Editing a minibinder against a helix-turn-helix regulator

The target is a helix-turn-helix transcriptional regulator from Eisenbergiella tayi.

Target sequence: MTAMKPPSDEAMAFHLASLFFSILSTLFAQNRLLPSAPDQHALCIRYVKQSIRYMYLHLDEKLSVPLLADTAGLSEGYYTRLFKKYTHTSPARFLSDLKLETACTCLASGLTVTEAAQKVGIDNISHFIRLFKQKYGITPKTYQHSYCFNNNPPQN

Starting binder sequence: SMAERILRSIIRTIESERFRRAFRERLALADPATRRRTRRQLREFSRGLRAYLRAVARRDPESGRLGREAYRLGKALNRSLEAISN

Every structure here is computed, and every statement about binding is drawn from those predictions rather than from measurement.

The first step makes A28Y and Y52K in the starting binder, the initial parent, and is predicted to impair binding severely. In the parent, A28 in helix 2 has no steady partner, while Y52 in helix 3 hydrogen-bonds to target D9 and lies against target D9, M12 and L16. The variant cannot be placed on the target with confidence. Lysine could pair with an aspartate but lacks a broad ring to cover methionine and leucine. That is a plausible cause, though the added bulk at binder position 28 may contribute.

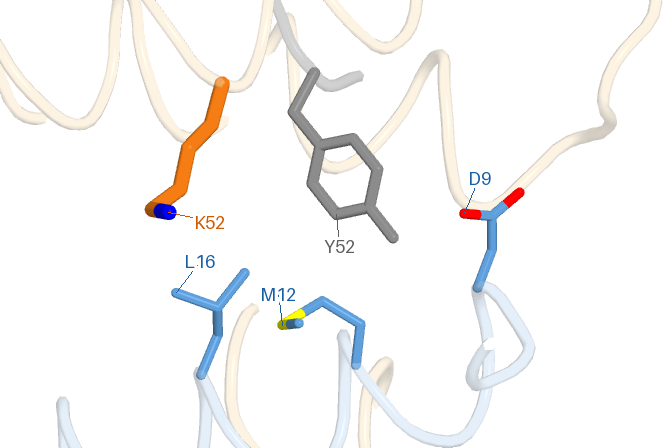
Y52K near target D9, M12 and L16, with the old side chain in gray, the new one in orange and target residues in blue. The close-ups each come from a single predicted structure, whose polar contacts are dashed; the text goes by what most predictions agree on, which may be fewer bonds.

With F23G and L81R, the binder is less likely to bind, by the model. Both original side chains touch target L27, one from helix 2 and the other from helix 4. The new arginine still reaches it, but the glycine hardly does. The binder shifts, and its R18 and F19 lose target F28 and I23, respectively. Removing a ring and adding a charge probably both suit this nonpolar patch poorly.

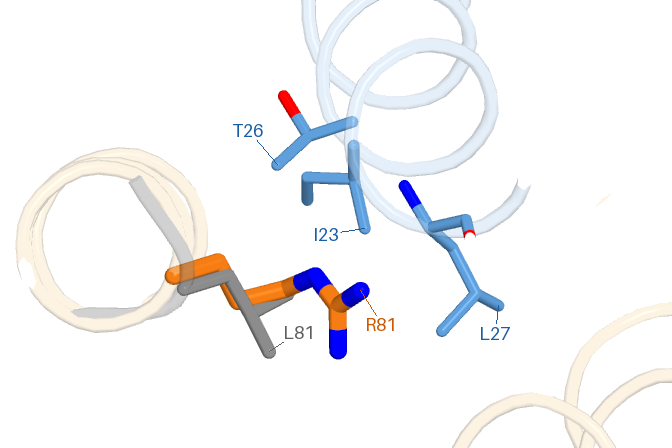
L81R beside target I23, T26 and L27.

The single edit N78Q in helix 4 leaves predicted binding about the same. Glutamine keeps the asparagine's contacts with target L19 and I23 and adds a hydrogen bond to target S22, while binder F19 loses touch with target I23. An extra hydrogen bond need not be a net gain, since both partners could otherwise bond to water.

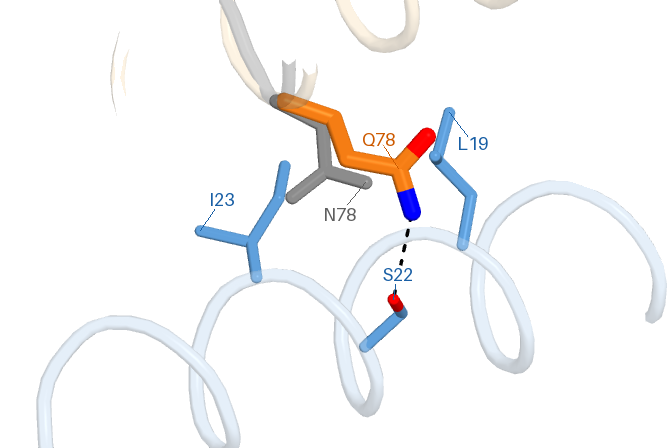
N78Q with target L19, S22 and I23.

N78R, at the same position, is predicted to be harmless. Arginine also rests on target L19 and I23 and bonds to S22. The pose shifts, and binder F19 again loses target I23. The position seems to accept polar side chains of different length and charge without rewarding them, and the parent keeps its asparagine.

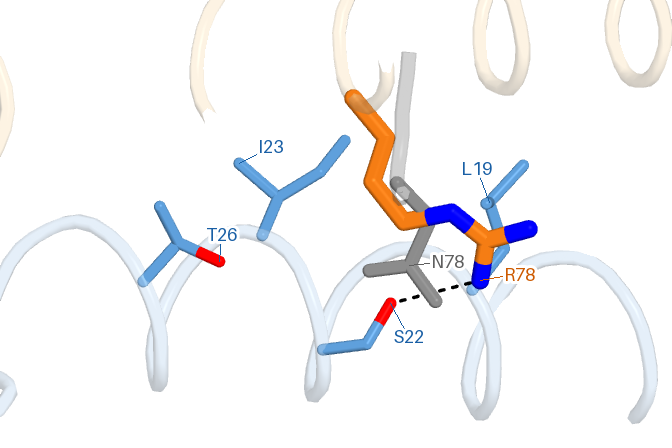
N78R with target L19, S22, I23 and T26.

The next step pairs Y52R with Y71F and is predicted to destabilize the complex greatly. The parent's two tyrosines share target M12 and L16, with Y71 in helix 4 also covering target H15 and L19. The variant has no reliable placement. Y71F removes only a hydroxyl, whereas Y52R replaces the ring bonded to target D9 with a flexible, charged chain. The latter is the likelier cause, though the edits are not tested separately.

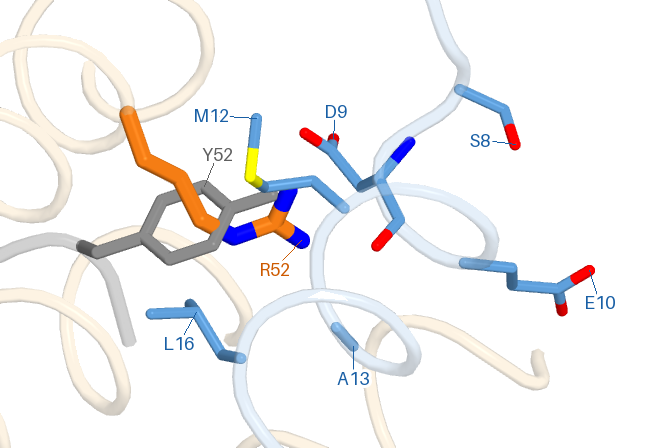
Y52R among target residues including D9, M12 and L16.

Together, A28H and K75R make little difference to predicted binding. In a shifted pose, the histidine only grazes target Y78, where alanine had no lasting contact. The arginine in helix 4 lies against target L19 just as lysine did, which fits a swap between long, positive side chains. The starting binder remains the parent.

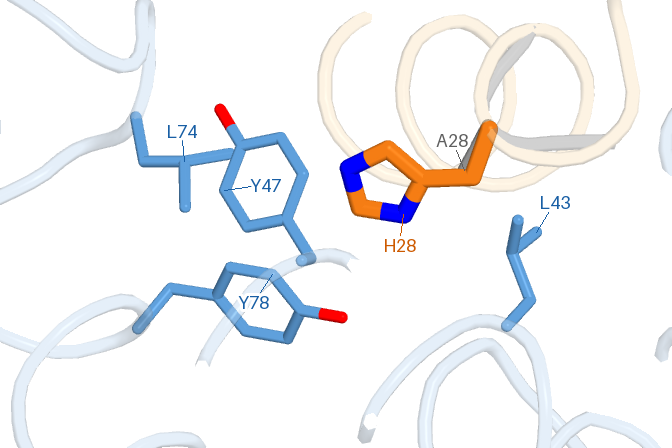
A28H near target L43, Y47, L74 and Y78.

R24H with L29F is predicted to improve binding. Neither original residue has a steady contact. Now binder H24 in helix 2 meets target L98, and binder F29, in the following loop, settles against target I45, V48, K49 and Y86. Those side chains, including the hydrocarbon stem of the lysine, offer a suitable bed for an aromatic ring. As the pose shifts, binder R20 gains packing and a hydrogen bond with target T105, although binder R21 comes close to the like-charged target R53. The gain probably reflects this wider interface and belongs to both edits jointly. The variant becomes the parent.

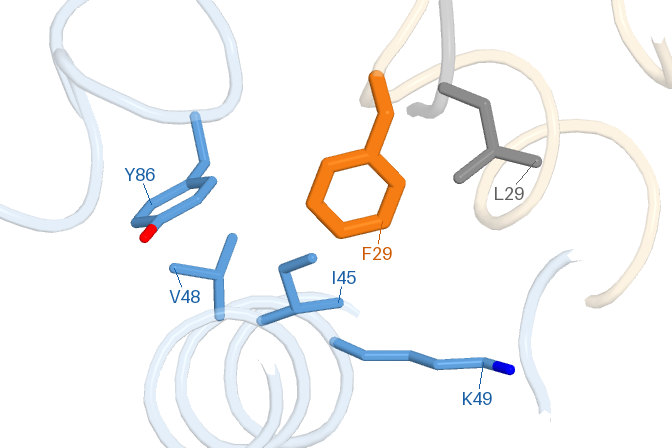
L29F against target I45, V48, K49 and Y86.

I10M, in helix 1, has no appreciable effect on predicted binding. Methionine covers target L16 and F20 as isoleucine does, so either nonpolar chain appears adequate. Elsewhere, binder F45 picks up target F20, and binder R47 loses a hydrogen bond to target S146. The edit is not kept.

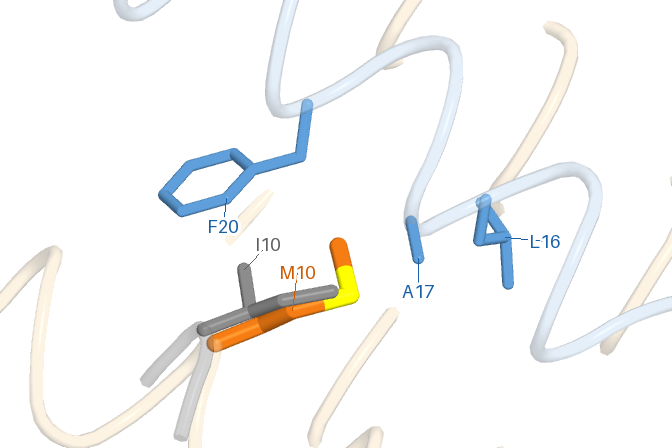
I10M with target L16, A17 and F20.

Reversing a charge in helix 2 with R18E is also predicted to be harmless. Both arginine and glutamate merely brush target F28, which suggests that charge matters little here. The bond from binder R47 to target S146 again disappears without evident cost, and the parent is unchanged.

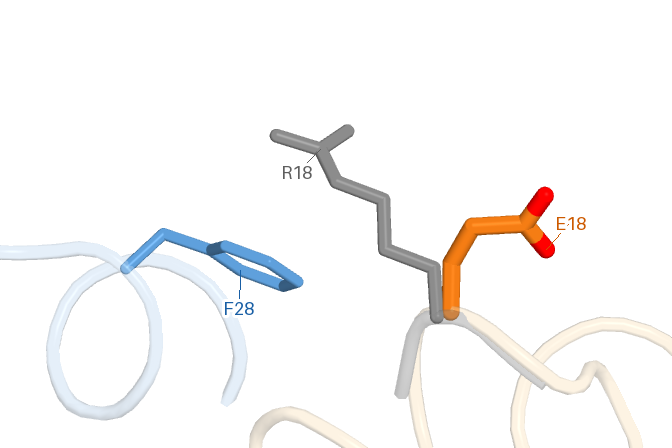
R18E beside target F28.

After F29W and G74F, the model finds the binder far less likely to bind. The tryptophan holds none of the phenylalanine's contacts with target I45, V48, K49 and Y86. In helix 4, where glycine only skimmed target L19 and I23, the new phenylalanine presses on both, as well as on L16 and F20. The pose moves: binder L7 and L81 gain target A13 and I23, but binder R20 leaves target T105. The tryptophan may be too large for its site, or the ring replacing glycine may wedge the binder out of position. Either way, new nonpolar contacts in one place do not make up for the losses.

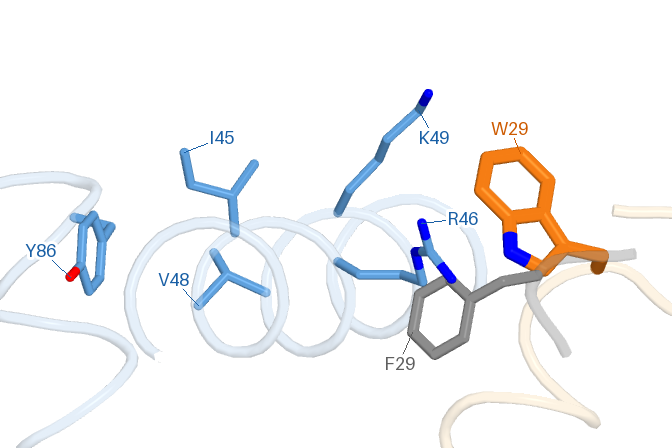
F29W with target I45, R46, V48, K49 and Y86.

The helix 2 edits R18L and A28S are predicted to impair binding. Leucine makes fuller contact with target F28 than arginine did. Binder A28, however, rests on target F94 in the current parent, and serine gives up that contact. The binder shifts and its R20 loses target T105. A methyl group plausibly suits the aromatic surface better than a hydroxyl, although the leucine could also be responsible for the shift.

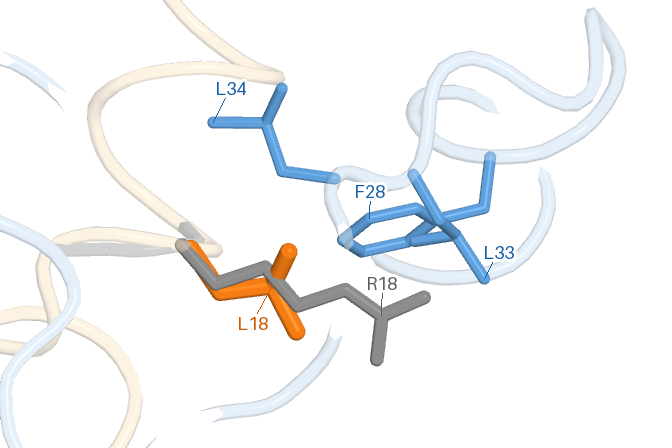
R18L near target F28, L33 and L34.

R58L and D60V, in helix 3 and the loop after it, are predicted to be very harmful. No dependable pose is found, yet neither original residue steadily touches the target, so the contacts do not explain the result. Replacing charged residues with nonpolar ones around a turn may disturb the binder's own fold.

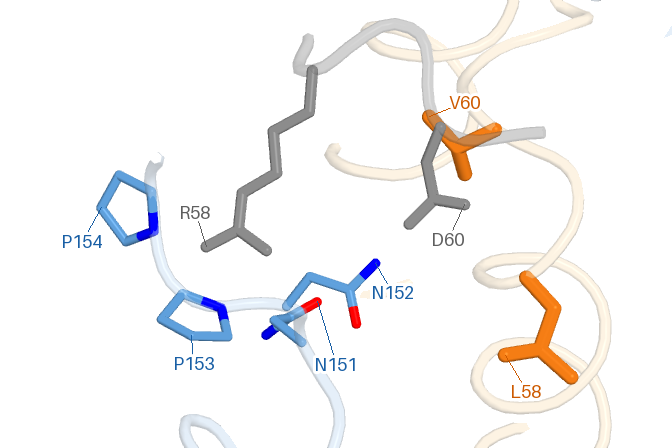
R58L and D60V with target N151, N152, P153 and P154.

The following step, A28E with R43N, is predicted to destabilize the complex. The glutamate leaves the alanine's partner, target F94, and makes only glancing contact with target Y78. In helix 3, binder R43 forms a salt bridge with target E101 and lies along target C104, Y136 and Y143, all of which the shorter, neutral asparagine loses. The pose shifts and binder R20 again parts from target T105. Either edit could account for the decline.

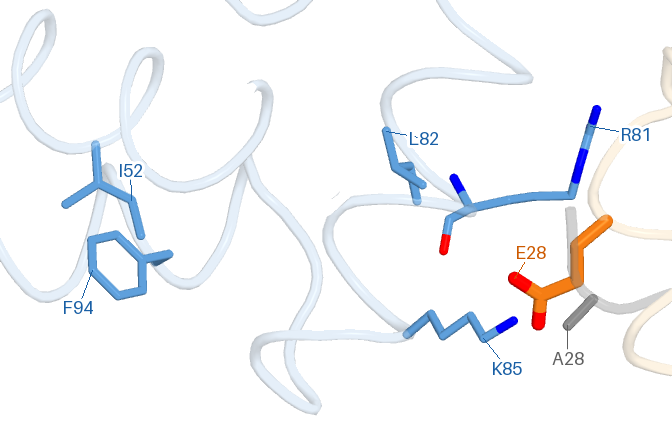
A28E among target I52, R81, L82, K85 and F94.

Combining E25D and Y52H makes the binder less likely to bind, by the model. Binder E25 in helix 2 forms a salt bridge with target R53, and aspartate, with the same charge but less reach, makes no steady contact. Histidine loses the tyrosine's hydrogen bond and only grazes target D9, M12 and L16. In the altered pose, binder F45 and Y71 find target I23 and M1, while binder R20 loses target T105. Both edits look conservative, but both shorten a side chain whose length appears useful.

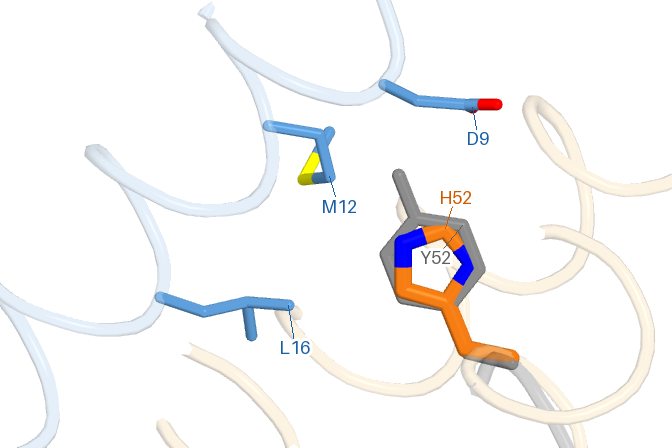
Y52H with target D9, M12 and L16.

A51K and Y52E, neighbors in helix 3, are predicted to impair binding drastically. The model cannot settle on a pose. Binder A51 has no steady contact to lose, but the glutamate removes the ring over target M12 and L16 and would bring a negative charge toward target D9. Every replacement of binder Y52 so far accompanies a decline, which points to the tyrosine, although each comes with a second edit.

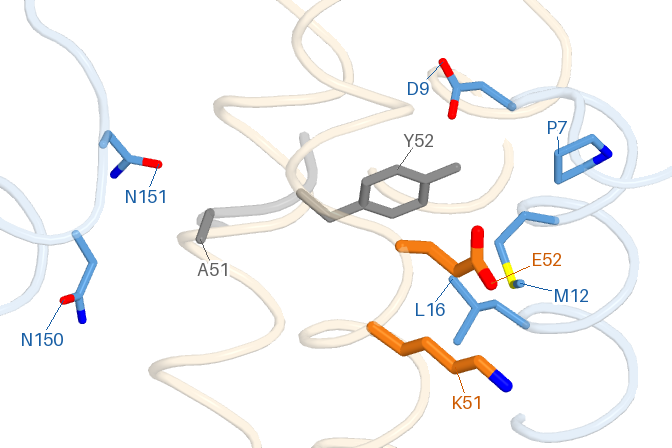
A51K and Y52E near target residues including D9, M12, L16, N150 and N151.

E17P together with R47H is predicted to stabilize the complex. At the beginning of helix 2, proline has less contact with target Y56 than glutamate did, though proline often fits well in the first turn of a helix. In helix 3, the arginine bonded to target S146 and touched Y147. Histidine keeps the Y147 contact, forms a backbone hydrogen bond with it, and extends the packing to target N152 and P153. Its compact, polar ring may fit the target's C-terminal tail better, but the two contributions cannot be separated. Both edits pass into the new parent.

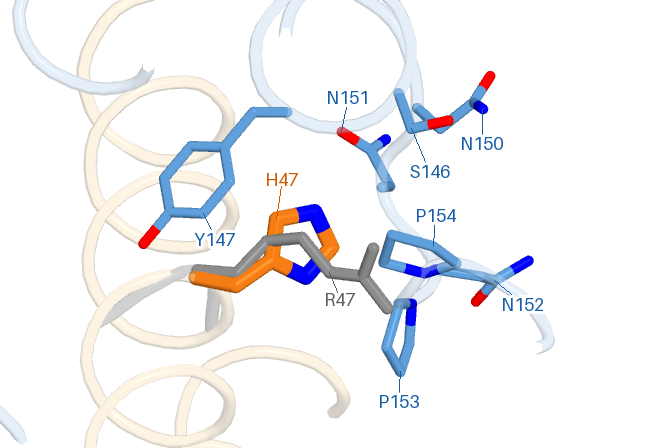
R47H with target S146, Y147 and N150 through P154.

R21L, in helix 2, is predicted to be helpful. The arginine touches target Y56 but sits near the positive charge of target R53. Leucine keeps Y56 and packs against R53, so it probably replaces repulsion with nonpolar contact. Binder E44 also gains target P153, and binder H47 gains packing with target S146 and N150, while binder H24 loses a contact with target E101. Because the edit is made alone, the improvement can be assigned to it, and it is kept.

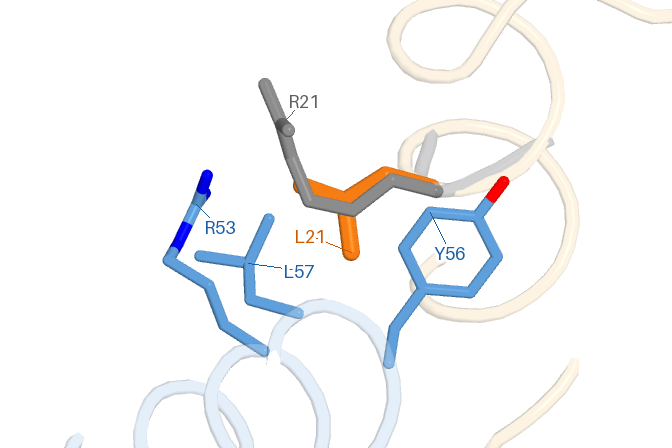
R21L with target R53, Y56 and L57.

This variant is the best design overall. It carries E17P, R21L, R24H, L29F and R47H, has a confidently modelled interface, and is predicted to bind far better than the starting binder.

Final binder sequence: SMAERILRSIIRTIESPRFRLAFHERLAFADPATRRRTRRQLREFSHGLRAYLRAVARRDPESGRLGREAYRLGKALNRSLEAISN

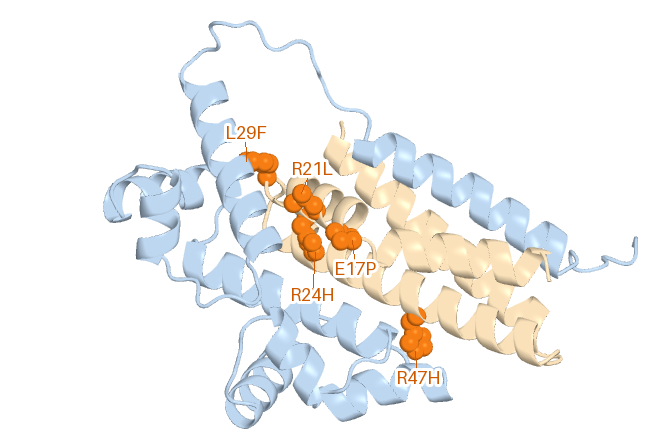
The final complex, with the target in pale blue, the binder in pale orange and the side chains that differ from the start as orange spheres.

The predictions favor a binder that covers the nonpolar face running from target M12 to F28. Binder I10, F19, F23, Y71 and L81 supply large nonpolar side chains there in the starting design, and all are retained. Binder position 52 appears to need tyrosine, which can both cover target M12 and L16 and bond to D9. The favored designs then reach further, with binder F29 against target I45, V48, K49 and Y86, a small nonpolar A28 on target F94, H24 on target L98, and H47 along the target's tail. Charges should be complementary and long enough to reach, as with binder E25 at target R53 and binder R43 at target E101, while binder position 21 does better with leucine than with a positive charge beside target R53.

The predictions argue against replacing binder Y52, stripping the ring from F23, shortening the salt-bridge partners, adding bulk at both positions 29 and 74, or making R58 and D60 nonpolar, although each warning rests on paired edits. Binder positions 10, 18 and 78 tolerate the single edits tried, with no predicted gain.